Changing an antibody Fv against the ribosomal protein L18e

The target is the 50S ribosomal protein L18e from an unclassified member of Candidatus Micrarchaeota.

Target sequence: MALKIKSDNIVKKGEIISLVKRKLGAGRRLAALLNRPKRKGAGVNLWKIGKNSKQGDVVAVPGKVLSAGELSHSVTVAAFAFSAGAKQKLEKAGCKCIALSQLGEKELKAAKIII

Starting antibody, heavy and light variable domains: VH: DVQLQESGPSLVKPSQTLSLTCSVTGDSVSRGFWSWIRKFPGNRLEYMGYVLGDENTYYNPSLKSRISITRDTSKNQYYLDLNSVTTEDTATYYCANLPRGYWGQGTLVTVSA VL: DIVLTQSPATLSVTPGNSVSLSCRASQSVSDYVHWYQQKSHESPRLLIKYGSNLVSGIPSRFRGRGRGTRFRLSINSVETEDFGMYFCQQSYSLLETFGGGTKLEIK

Backbone model:
């Protein structure tokens, strides 16, 4: 199944291609979500990550993580991008911030996708 | 004020298990990413892995068959076990919480017959 | 593995002069590069997060820049306390990696 890449952002294209190459359903789903038109890829604020995750979870955001809200627990957050405020707050909560394509196979299978 | 301190043997014989303890004060090991990093002679740093929760660990693939990182929330400690060591495992071992920027002082472990 | 290559390996400077240290990644790591100083017999000290963010308590003579594959740490008007090892670290992937370091020494 070939995914038609719609973004002309070469960093985003690279992430999409990397996720498709994983040959896992979650990777292809994240690639498809990341490949959505910009107007549909609204950012995800921290309060939503906090509401939909528990200590030790892996969270995948196929878009940008924004800084509204807080977390009181520690998760791995993989996203295409993070606002500076979001990175700061996530680090303070003891979270790890990584790129979507850098989730390992175990982490990708366990990831909670938050849109 | 968060402090991390490594403890354990300074000398380990080849083929044995290297076991280290990191004692944490000022923060709880029940949250966050608690890592081990080692520095070889010649100043090369290697990320070894982390523990987050009982089942949430990550290990450097080069060490995966030999490494275990665990934690004890009641003692507020976490641990490194590295099996089947060789002289190439001689290094200074650091415990760290990298997202928070915390490092221990480091402990030199020499692997020698 | 994401390889970080630092250059030069050794940099000799007279106090008061300015220097720039280089870190190059084998692939894009966005801005997920952090800079550390490590003096003899001490633990690493975080200076810069995410390419350019100065850590609280670090002197403003330290400045980071870069994104993608090329990163630099600048030190304006080097002071005697600045001599030691400097290394970069990437947190783009779960397997974090470190550069080989640059030794900053007195000329």
């Amino acid at each position: 199944m070939a995914l038609k890449i719609k973004s002309d952002n070469i960093v985003k294209k690279g992430e999409i291609i990397s996720l498709v190459k994983r040959k896992l359903g979650a990777g292809r789903r994240l690639a498809a979500l990341l490949n959505r038109p910009k107007r549909k890829g609204a950012g995800v604020n921290l309060w939503k990550i906090g509401k939909n995750s528990k200590q030790g979870d892996v969270v995948a955001v196929p878009g940008k993580v924004l800084s509204a809200g807080e977390l009181s627990h520690s998760v791995t957050v993989a996203a295409f991008a993070f606002s500076a405020g979001a990175k700061q707050k996530l680090e303070k909560a003891g979270c790890k911030c990584i790129a979507l394509s850098q989730l390992g196979e175990k982490e990708l299978k366990a990831a909670k996708i938050i849109i | 004020d968060v402090q991390l301190q490594e403890s354990g043997p300074s000398l380990v014989k080849p083929s044995q298990t290297l076991s280290l303890t990191c004692s944490v004060t000022g923060d709880s090991v029940s949250r966050g990413f608690w890592s081990w990093i080692r520095k070889f002679p010649g100043n090369r740093l290697e990320y070894m892995g982390y523990v987050l929760g009982d089942e949430n660990t990550y290990y450097n693939p080069s060490l995966k068959s030999r490494i275990s990182i665990t934690r004890d929330t009641s003692k507020n400690q976490y641990y490194l076990d590295l099996n089947s060591v060789t002289t190439e495992d001689t290094a200074t071992y650091y415990c760290a919480n990298l997202p928070r920027g915390y490092w221990g002082q480091g402990t030199l472990v020499t692997v020698s017959a | 593995d994401i390889v970080l290559t630092q250059s030069p390996a050794t940099l000799s400077v007279t106090p008061g002069n300015s220097v720039s240290l280089s870190c190059r990644a084998s692939q894009s790591v966005s801005d997920y590069v952090h800079w550390y100083q490590q003096k003899s017999h001490e633990s690493p000290r975080l200076l810069i997060k995410y390419g350019s963010n100065l850590v609280s308590g670090i002197p403003s003579r330290f400045r980071g820049r870069g994104r993608g594959t090329r990163f630099r740490l600048s030190i304006n008007s080097v002071e005697t306390e600045d001599f030691g090892m400097y290394f970069c670290q990437q947190s783009y992937s779960l397997l974090e990696t470190f550069g080989g370091g640059t030794k900053l020494e007195i000329k």

The structures described here are computed, and so are the judgments of binding: no laboratory affinity measurement supports them. Residues are numbered sequentially along each chain.

The first design carries two mutations, heavy R100Q and light Y50R. In the starting antibody, heavy R100, in CDR-H3, lies against the target's K92 and G94. Light Y50, in CDR-L2, rests on the target's K87 and E91 and hydrogen-bonds to E91. For the R100Q and Y50R variant, we'd expect binding to be far weaker than the starting design's. The modelled complex does not settle into an arrangement that can be trusted, so there are no new contacts to read. Loss of the tyrosine's aromatic ring and its bond to E91 may contribute, but the two mutations are not separated. The starting design remains the current lead.

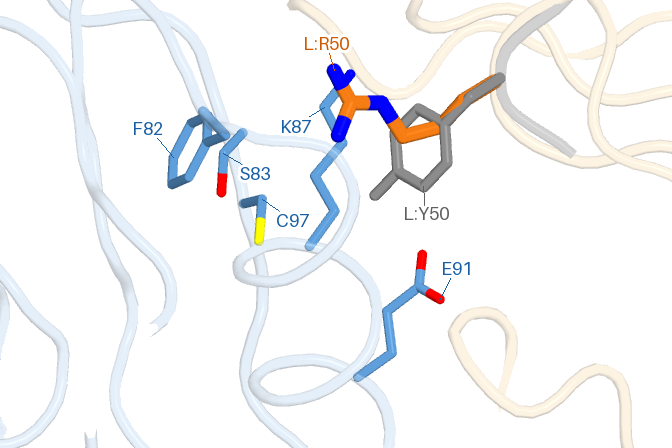
Light Y50R laid onto the earlier design's pose, near target residues K87 and E91, with the old side chain gray, the new one orange and the target's residues blue. Here and below, any dashes link polar atoms that lie close in one sampled model; the text counts only contacts that most of the models share.

The next design changes light Y32 to valine and light K49 to arginine. Y32, in CDR-L1, sits against the target's F82, C97 and I98, while K49, a framework residue, forms a salt bridge with the target's E91. Relative to the current lead, Y32V with K49R makes the antibody a poorer predicted binder of the target. R49 keeps the salt bridge with E91, but V32 has no lasting contact with the target, and light Y92 loses its hydrogen bond to E15. The smaller, non-aromatic valine probably fills the space near F82 and I98 less well. Neither mutation is carried forward.

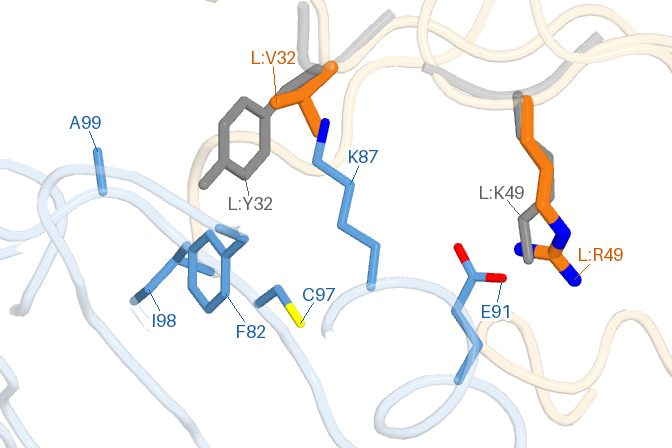
Light Y32V and K49R, near target residues F82, E91, C97 and I98.

A single mutation follows, light S93G in CDR-L3. The serine lies against the target's Q102. Variant S93G gives a predicted gain in affinity. G93 makes only fleeting contact with I98 and Q102, and two contacts elsewhere disappear: heavy N56 against G56, and light Y32 against F82. The contacts therefore do not explain the gain; perhaps the absence of a side chain relieves some crowding. S93G enters the current lead.

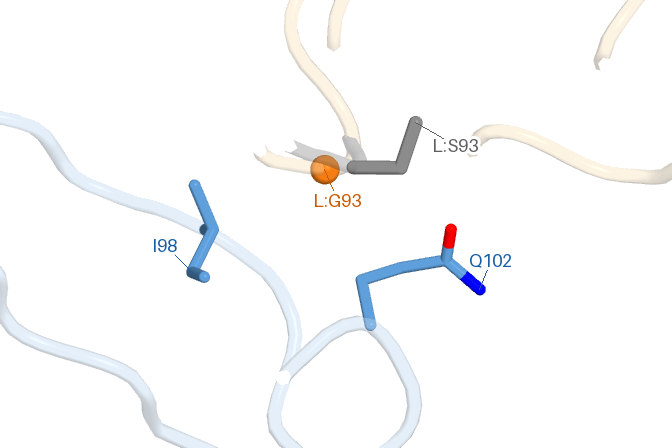
Light S93G, near target residues I98 and Q102.

Light S30R comes next. S30, in CDR-L1, has no lasting contact with the target. Shown here is the antibody carrying S30R, which is predicted to outperform the current lead in binding the target. The arginine side chain now lies along the target's V11 and hydrogen-bonds to the backbone of F80. A likely reason is reach: the longer, polar side chain makes contacts that the short serine cannot. S30R joins S93G in the current lead.

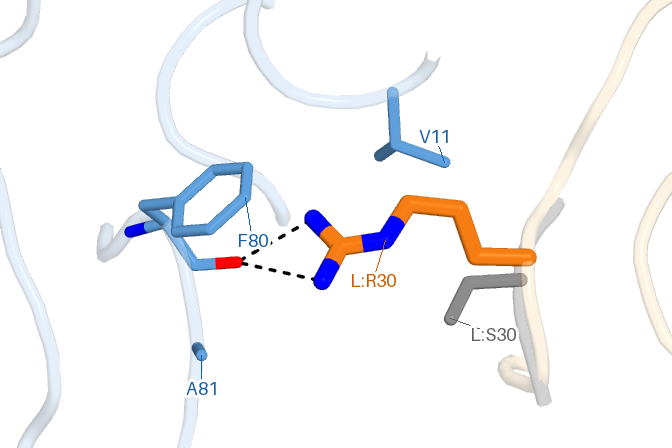
Light S30R, near target residues V11 and F80.

The next design tests heavy S30D, in CDR-H1. In the current lead this serine only grazes the target's Q55. S30D, predicted binding: no real difference. D30 grazes Q55 just as the serine does, and with so little contact at this position, a new negative charge may have little to act on. The current lead keeps S30.

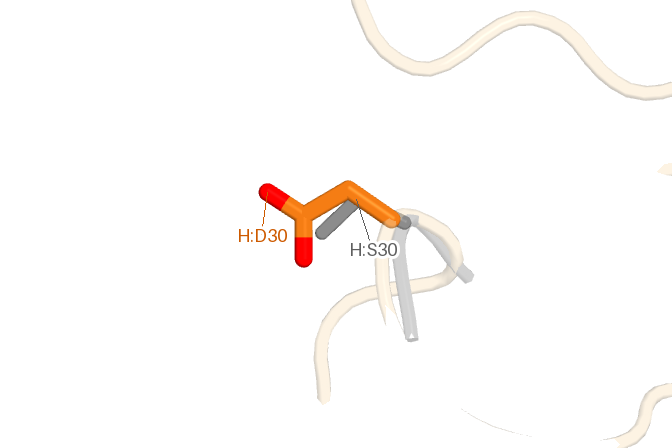
Heavy S30D, with no target residue close enough to be drawn.

Two light-chain mutations in CDR-L3 now come together, G93S and E96D. G93 makes slight contact with the target's K96, I98 and Q102, and E96 forms a salt bridge with K96. For the G93S and E96D variant, we'd expect binding to be weaker than the current lead's. S93 again rests on Q102, D96 keeps the salt bridge with K96, and heavy R31 gains a hydrogen bond to the backbone of A93. The loss fits the earlier gain from removing this serine, though the shorter acid at 96 could also play a part. Both mutations are dropped.

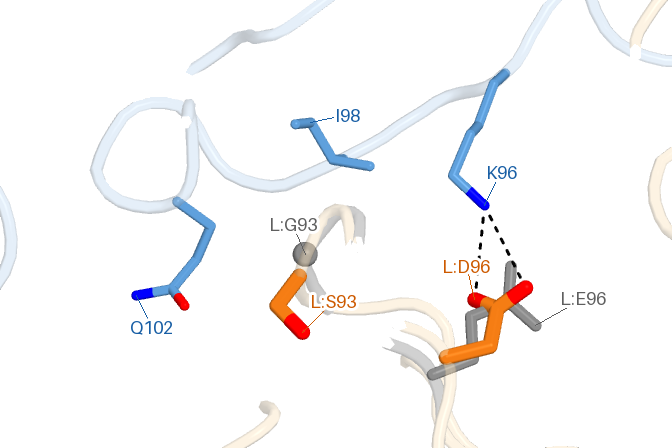
Light G93S and E96D, near target residues K96, I98 and Q102.

Light Q27S, in CDR-L1, is a smaller change at the rim of the contact. Q27 has only a faint contact with the target's Q102. Relative to the current lead, Q27S makes the antibody a roughly equivalent predicted binder of the target. S27 has no lasting contact at all, so the shorter side chain appears to give up little. Q27 stays.

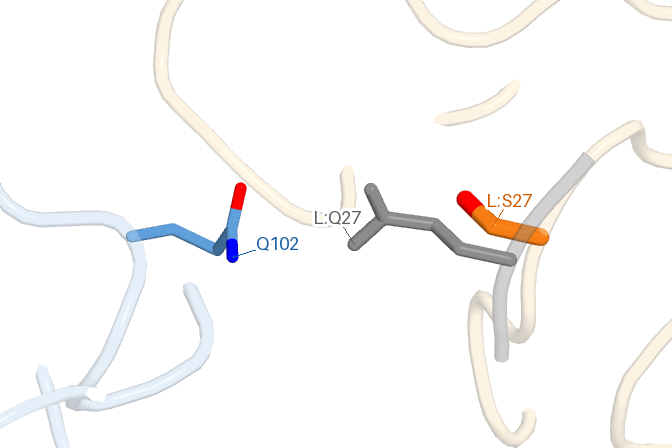
Light Q27S, near target residue Q102.

The next mutation is light L94K, in CDR-L3. The leucine lies against the target's K96, I98 and E107. Variant L94K gives a large predicted loss of affinity. K94 does form a salt bridge with E107, but it no longer covers K96 or I98. Light Y92 also exchanges its backbone hydrogen bond with A99 for a bond to S101. A charged lysine is probably a poor replacement for leucine beside nonpolar I98 and positively charged K96, and the new salt bridge does not make up for it. L94 stays.

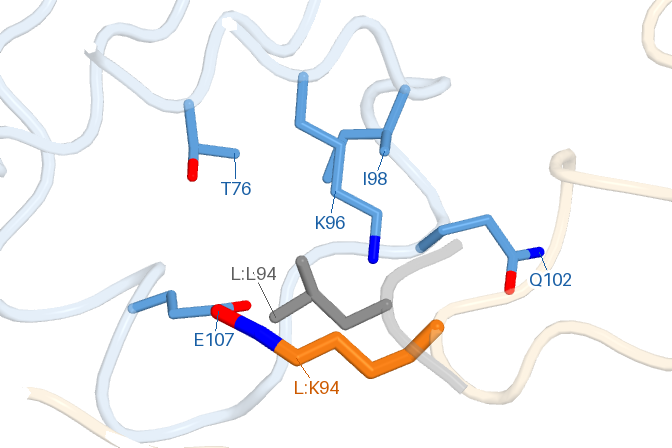
Light L94K, near target residues K96, I98 and E107.

Position 94 is tested again, now as light L94M together with heavy D54E. The leucine has the same three neighbors as before, while D54, in CDR-H2, has no lasting contact with the target. Shown here is the antibody carrying D54E and L94M, which is predicted to match the current lead closely. M94 lies against I98, L103 and E107, and E54 still touches nothing steadily. Heavy Y50 now contacts K96, and the backbone of heavy T57 hydrogen-bonds to K106. Methionine, like leucine, is uncharged and largely nonpolar, which may be why it is tolerated. Neither mutation is kept.

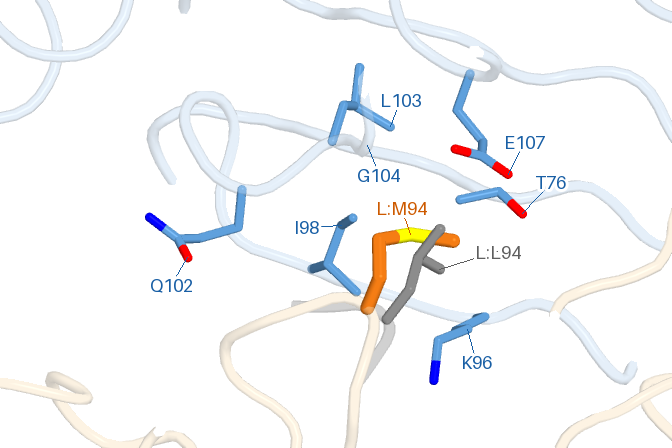
Light L94M, near target residues I98, L103 and E107.

Light Y32, altered earlier alongside K49, now changes alone, to leucine. In the current lead it rests on the target's I98. Y32L, predicted binding: far worse. L32 makes only a glancing contact with C97, and heavy R31 loses a hydrogen bond to the backbone of S72. The same two heavy-chain contacts seen in the previous design, Y50 with K96 and T57 with K106, appear here too, so they are not enough to secure good predicted binding. Leucine is nonpolar but not aromatic, which suggests that the tyrosine's ring matters here. Y32 stays.

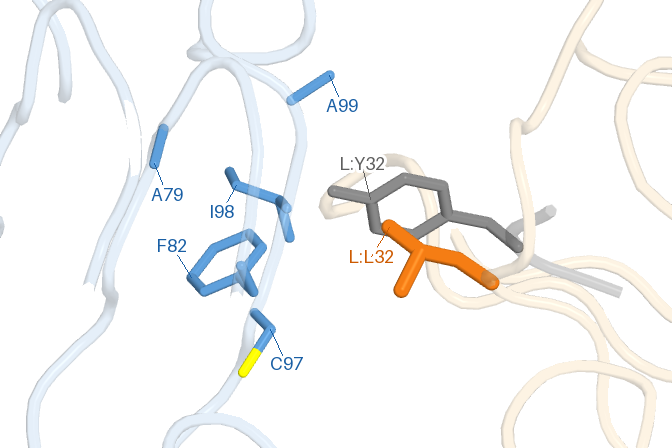
Light Y32L, near target residues C97 and I98.

The next design pairs heavy F33H with light E96D. F33, in CDR-H1, lies against the target's V75, T76, G94, C95 and K96; light E96 holds its salt bridge with K96. For the F33H and E96D variant, we'd expect binding to be stronger than the current lead's. The H33 side chain hydrogen-bonds to T76 and to the backbone of G94 while still resting on C95 and K96. D96 keeps the salt bridge, and the backbone of heavy T57 bonds to K106. Histidine may suit this spot by combining an aromatic ring with polar groups, but the pair is not separated, so neither mutation can claim the gain. Both enter the current lead, beside S93G and S30R.

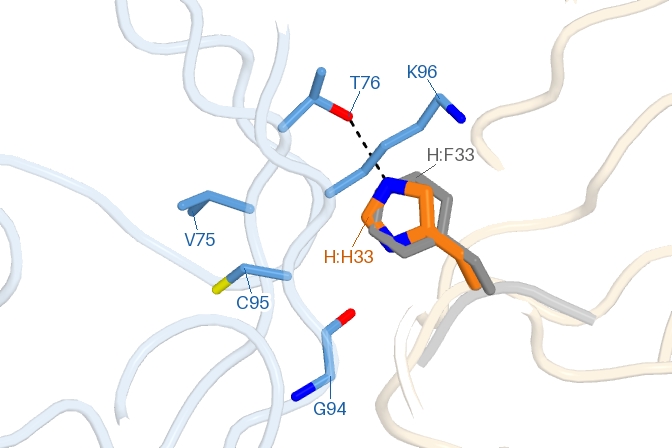
Heavy F33H, near target residues T76, G94, C95 and K96.

Heavy R31S and light G93K follow. R31, in CDR-H1, brushes the target's Q55, S72 and S74, and G93 brushes K96, I98 and Q102. Relative to the current lead, R31S with G93K makes the antibody a poorer predicted binder of the target. S31 gains a hydrogen bond to S74, K93 lies against Q102, and heavy R100 comes to rest on G94. More contacts thus accompany a worse result. As with serine, a side chain at light 93 may be unwelcome, although the loss of R31 could also contribute. Both changes are dropped.

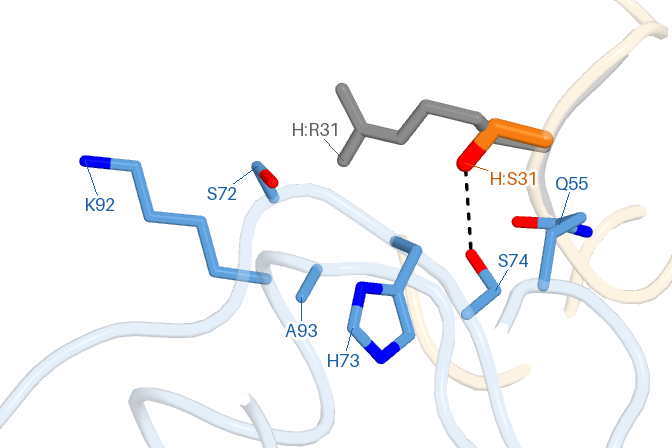
Heavy R31S, near target residues Q55, S72 and S74.

Light Y92H alters a residue of CDR-L3 with several roles. Y92 hydrogen-bonds to the target's E15, shares a backbone hydrogen bond with A99, and lies against A99 and Q102. Variant Y92H gives predicted affinity near parity. H92 loses the bond to E15 but keeps the rest, and light R30 now forms a salt bridge with E15. Histidine is also aromatic, which may help it hold the same surface. Y92 stays.

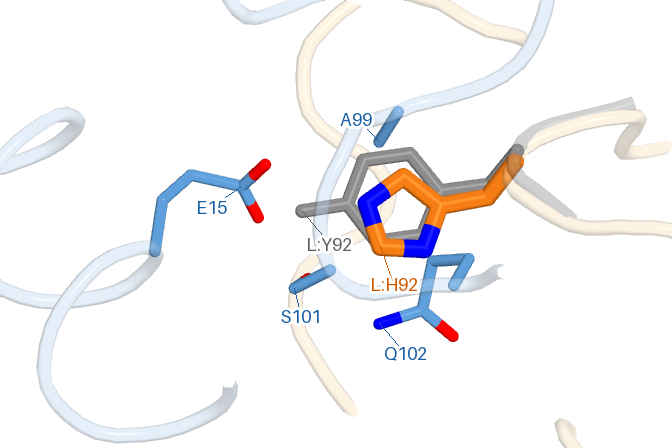
Light Y92H, near target residues E15, A99 and Q102.

The next design combines heavy G53S with light R30S. G53, in CDR-H2, just reaches the target's Q55, while R30 lies along V11 and hydrogen-bonds to the backbone of F80. Shown here is the antibody carrying G53S and R30S, which is predicted to bind about as well as the current lead. S53 only skims G56, and S30 has no lasting contact. Heavy R31 now rests on Q55, but heavy N56 no longer rests on G56. The contacts do not show why losing the arginine costs so little; G53S may offset it, or R30 may matter less in this version of the antibody. The current lead is unchanged.

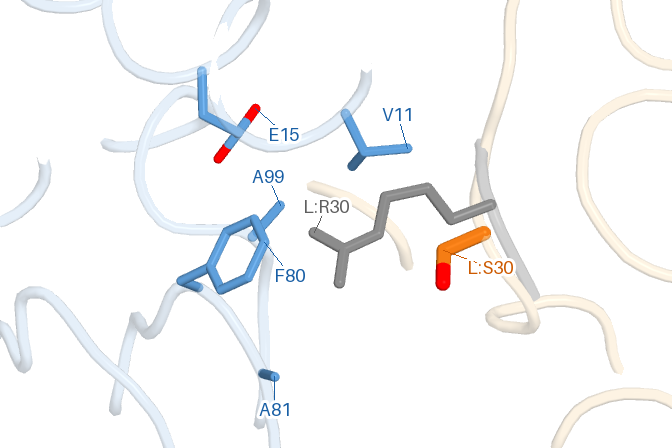
Light R30S, near target residues V11 and F80.

Heavy T57D, in CDR-H2, is tried next. The backbone of T57 hydrogen-bonds to the target's K106. T57D, predicted binding: about the same. D57 keeps that bond, as might be expected of a contact that does not use the side chain. Heavy N56 moves from G56 to V58, heavy R100 gains contact with G94 and a hydrogen bond to the backbone of K92, and light L94 loses its contact with K96. T57 stays.

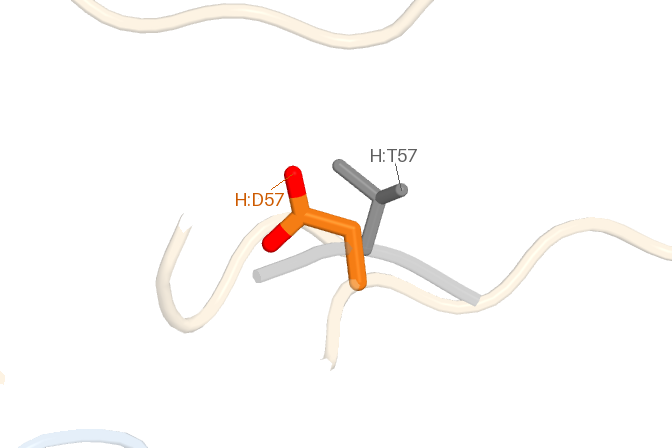
Heavy T57D, with no target residue close enough to be drawn.

The best design is therefore the lead that carries heavy F33H with light S30R, S93G and E96D, and it is predicted to bind far better than the starting antibody.

Final antibody, heavy and light variable domains: VH: DVQLQESGPSLVKPSQTLSLTCSVTGDSVSRGHWSWIRKFPGNRLEYMGYVLGDENTYYNPSLKSRISITRDTSKNQYYLDLNSVTTEDTATYYCANLPRGYWGQGTLVTVSA VL: DIVLTQSPATLSVTPGNSVSLSCRASQSVRDYVHWYQQKSHESPRLLIKYGSNLVSGIPSRFRGRGRGTRFRLSINSVETEDFGMYFCQQSYGLLDTFGGGTKLEIK

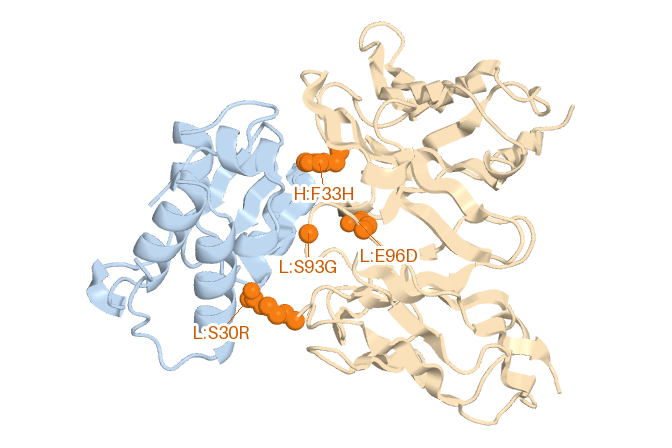
The whole final complex, with the target pale blue, the antibody pale orange, and the side chains that differ from the start shown as orange spheres.

The predictions favor a binder that covers the target's exposed strand from T76 to K96, C97, I98 and A99, and also engages the charged helix residues beside it. Light 32 calls for an aromatic side chain against I98: leucine alone is strongly disfavored, and valine fares poorly in a pair. Light 94 wants an uncharged, largely nonpolar residue; leucine serves, methionine appears tolerated, and lysine is to be avoided despite its salt bridge. Light 93 is best left as glycine, since serine is worse in the direct comparison, and serine and lysine each appear in weaker pairs.

Around this center, charge should be matched. An acid at light 96 pairs with K96, and either length keeps the salt bridge, though which is better remains unsettled. Light D31 pairs with K87, and a basic residue at light 49 pairs with E91. Light Y50 also contacts K87 and E91, and replacing it with arginine is risky, though that evidence comes from a pair. Light 92 accepts tyrosine or histidine.

Histidine at heavy 33 is promising but untested by itself. Arginine at light 30 helps when first introduced, yet its later removal alongside another mutation costs little. Heavy 30 and 57 tolerate aspartate, so they offer little leverage. Above all, a new contact is not a gain in itself: several designs add hydrogen bonds or salt bridges and are still predicted to bind less well.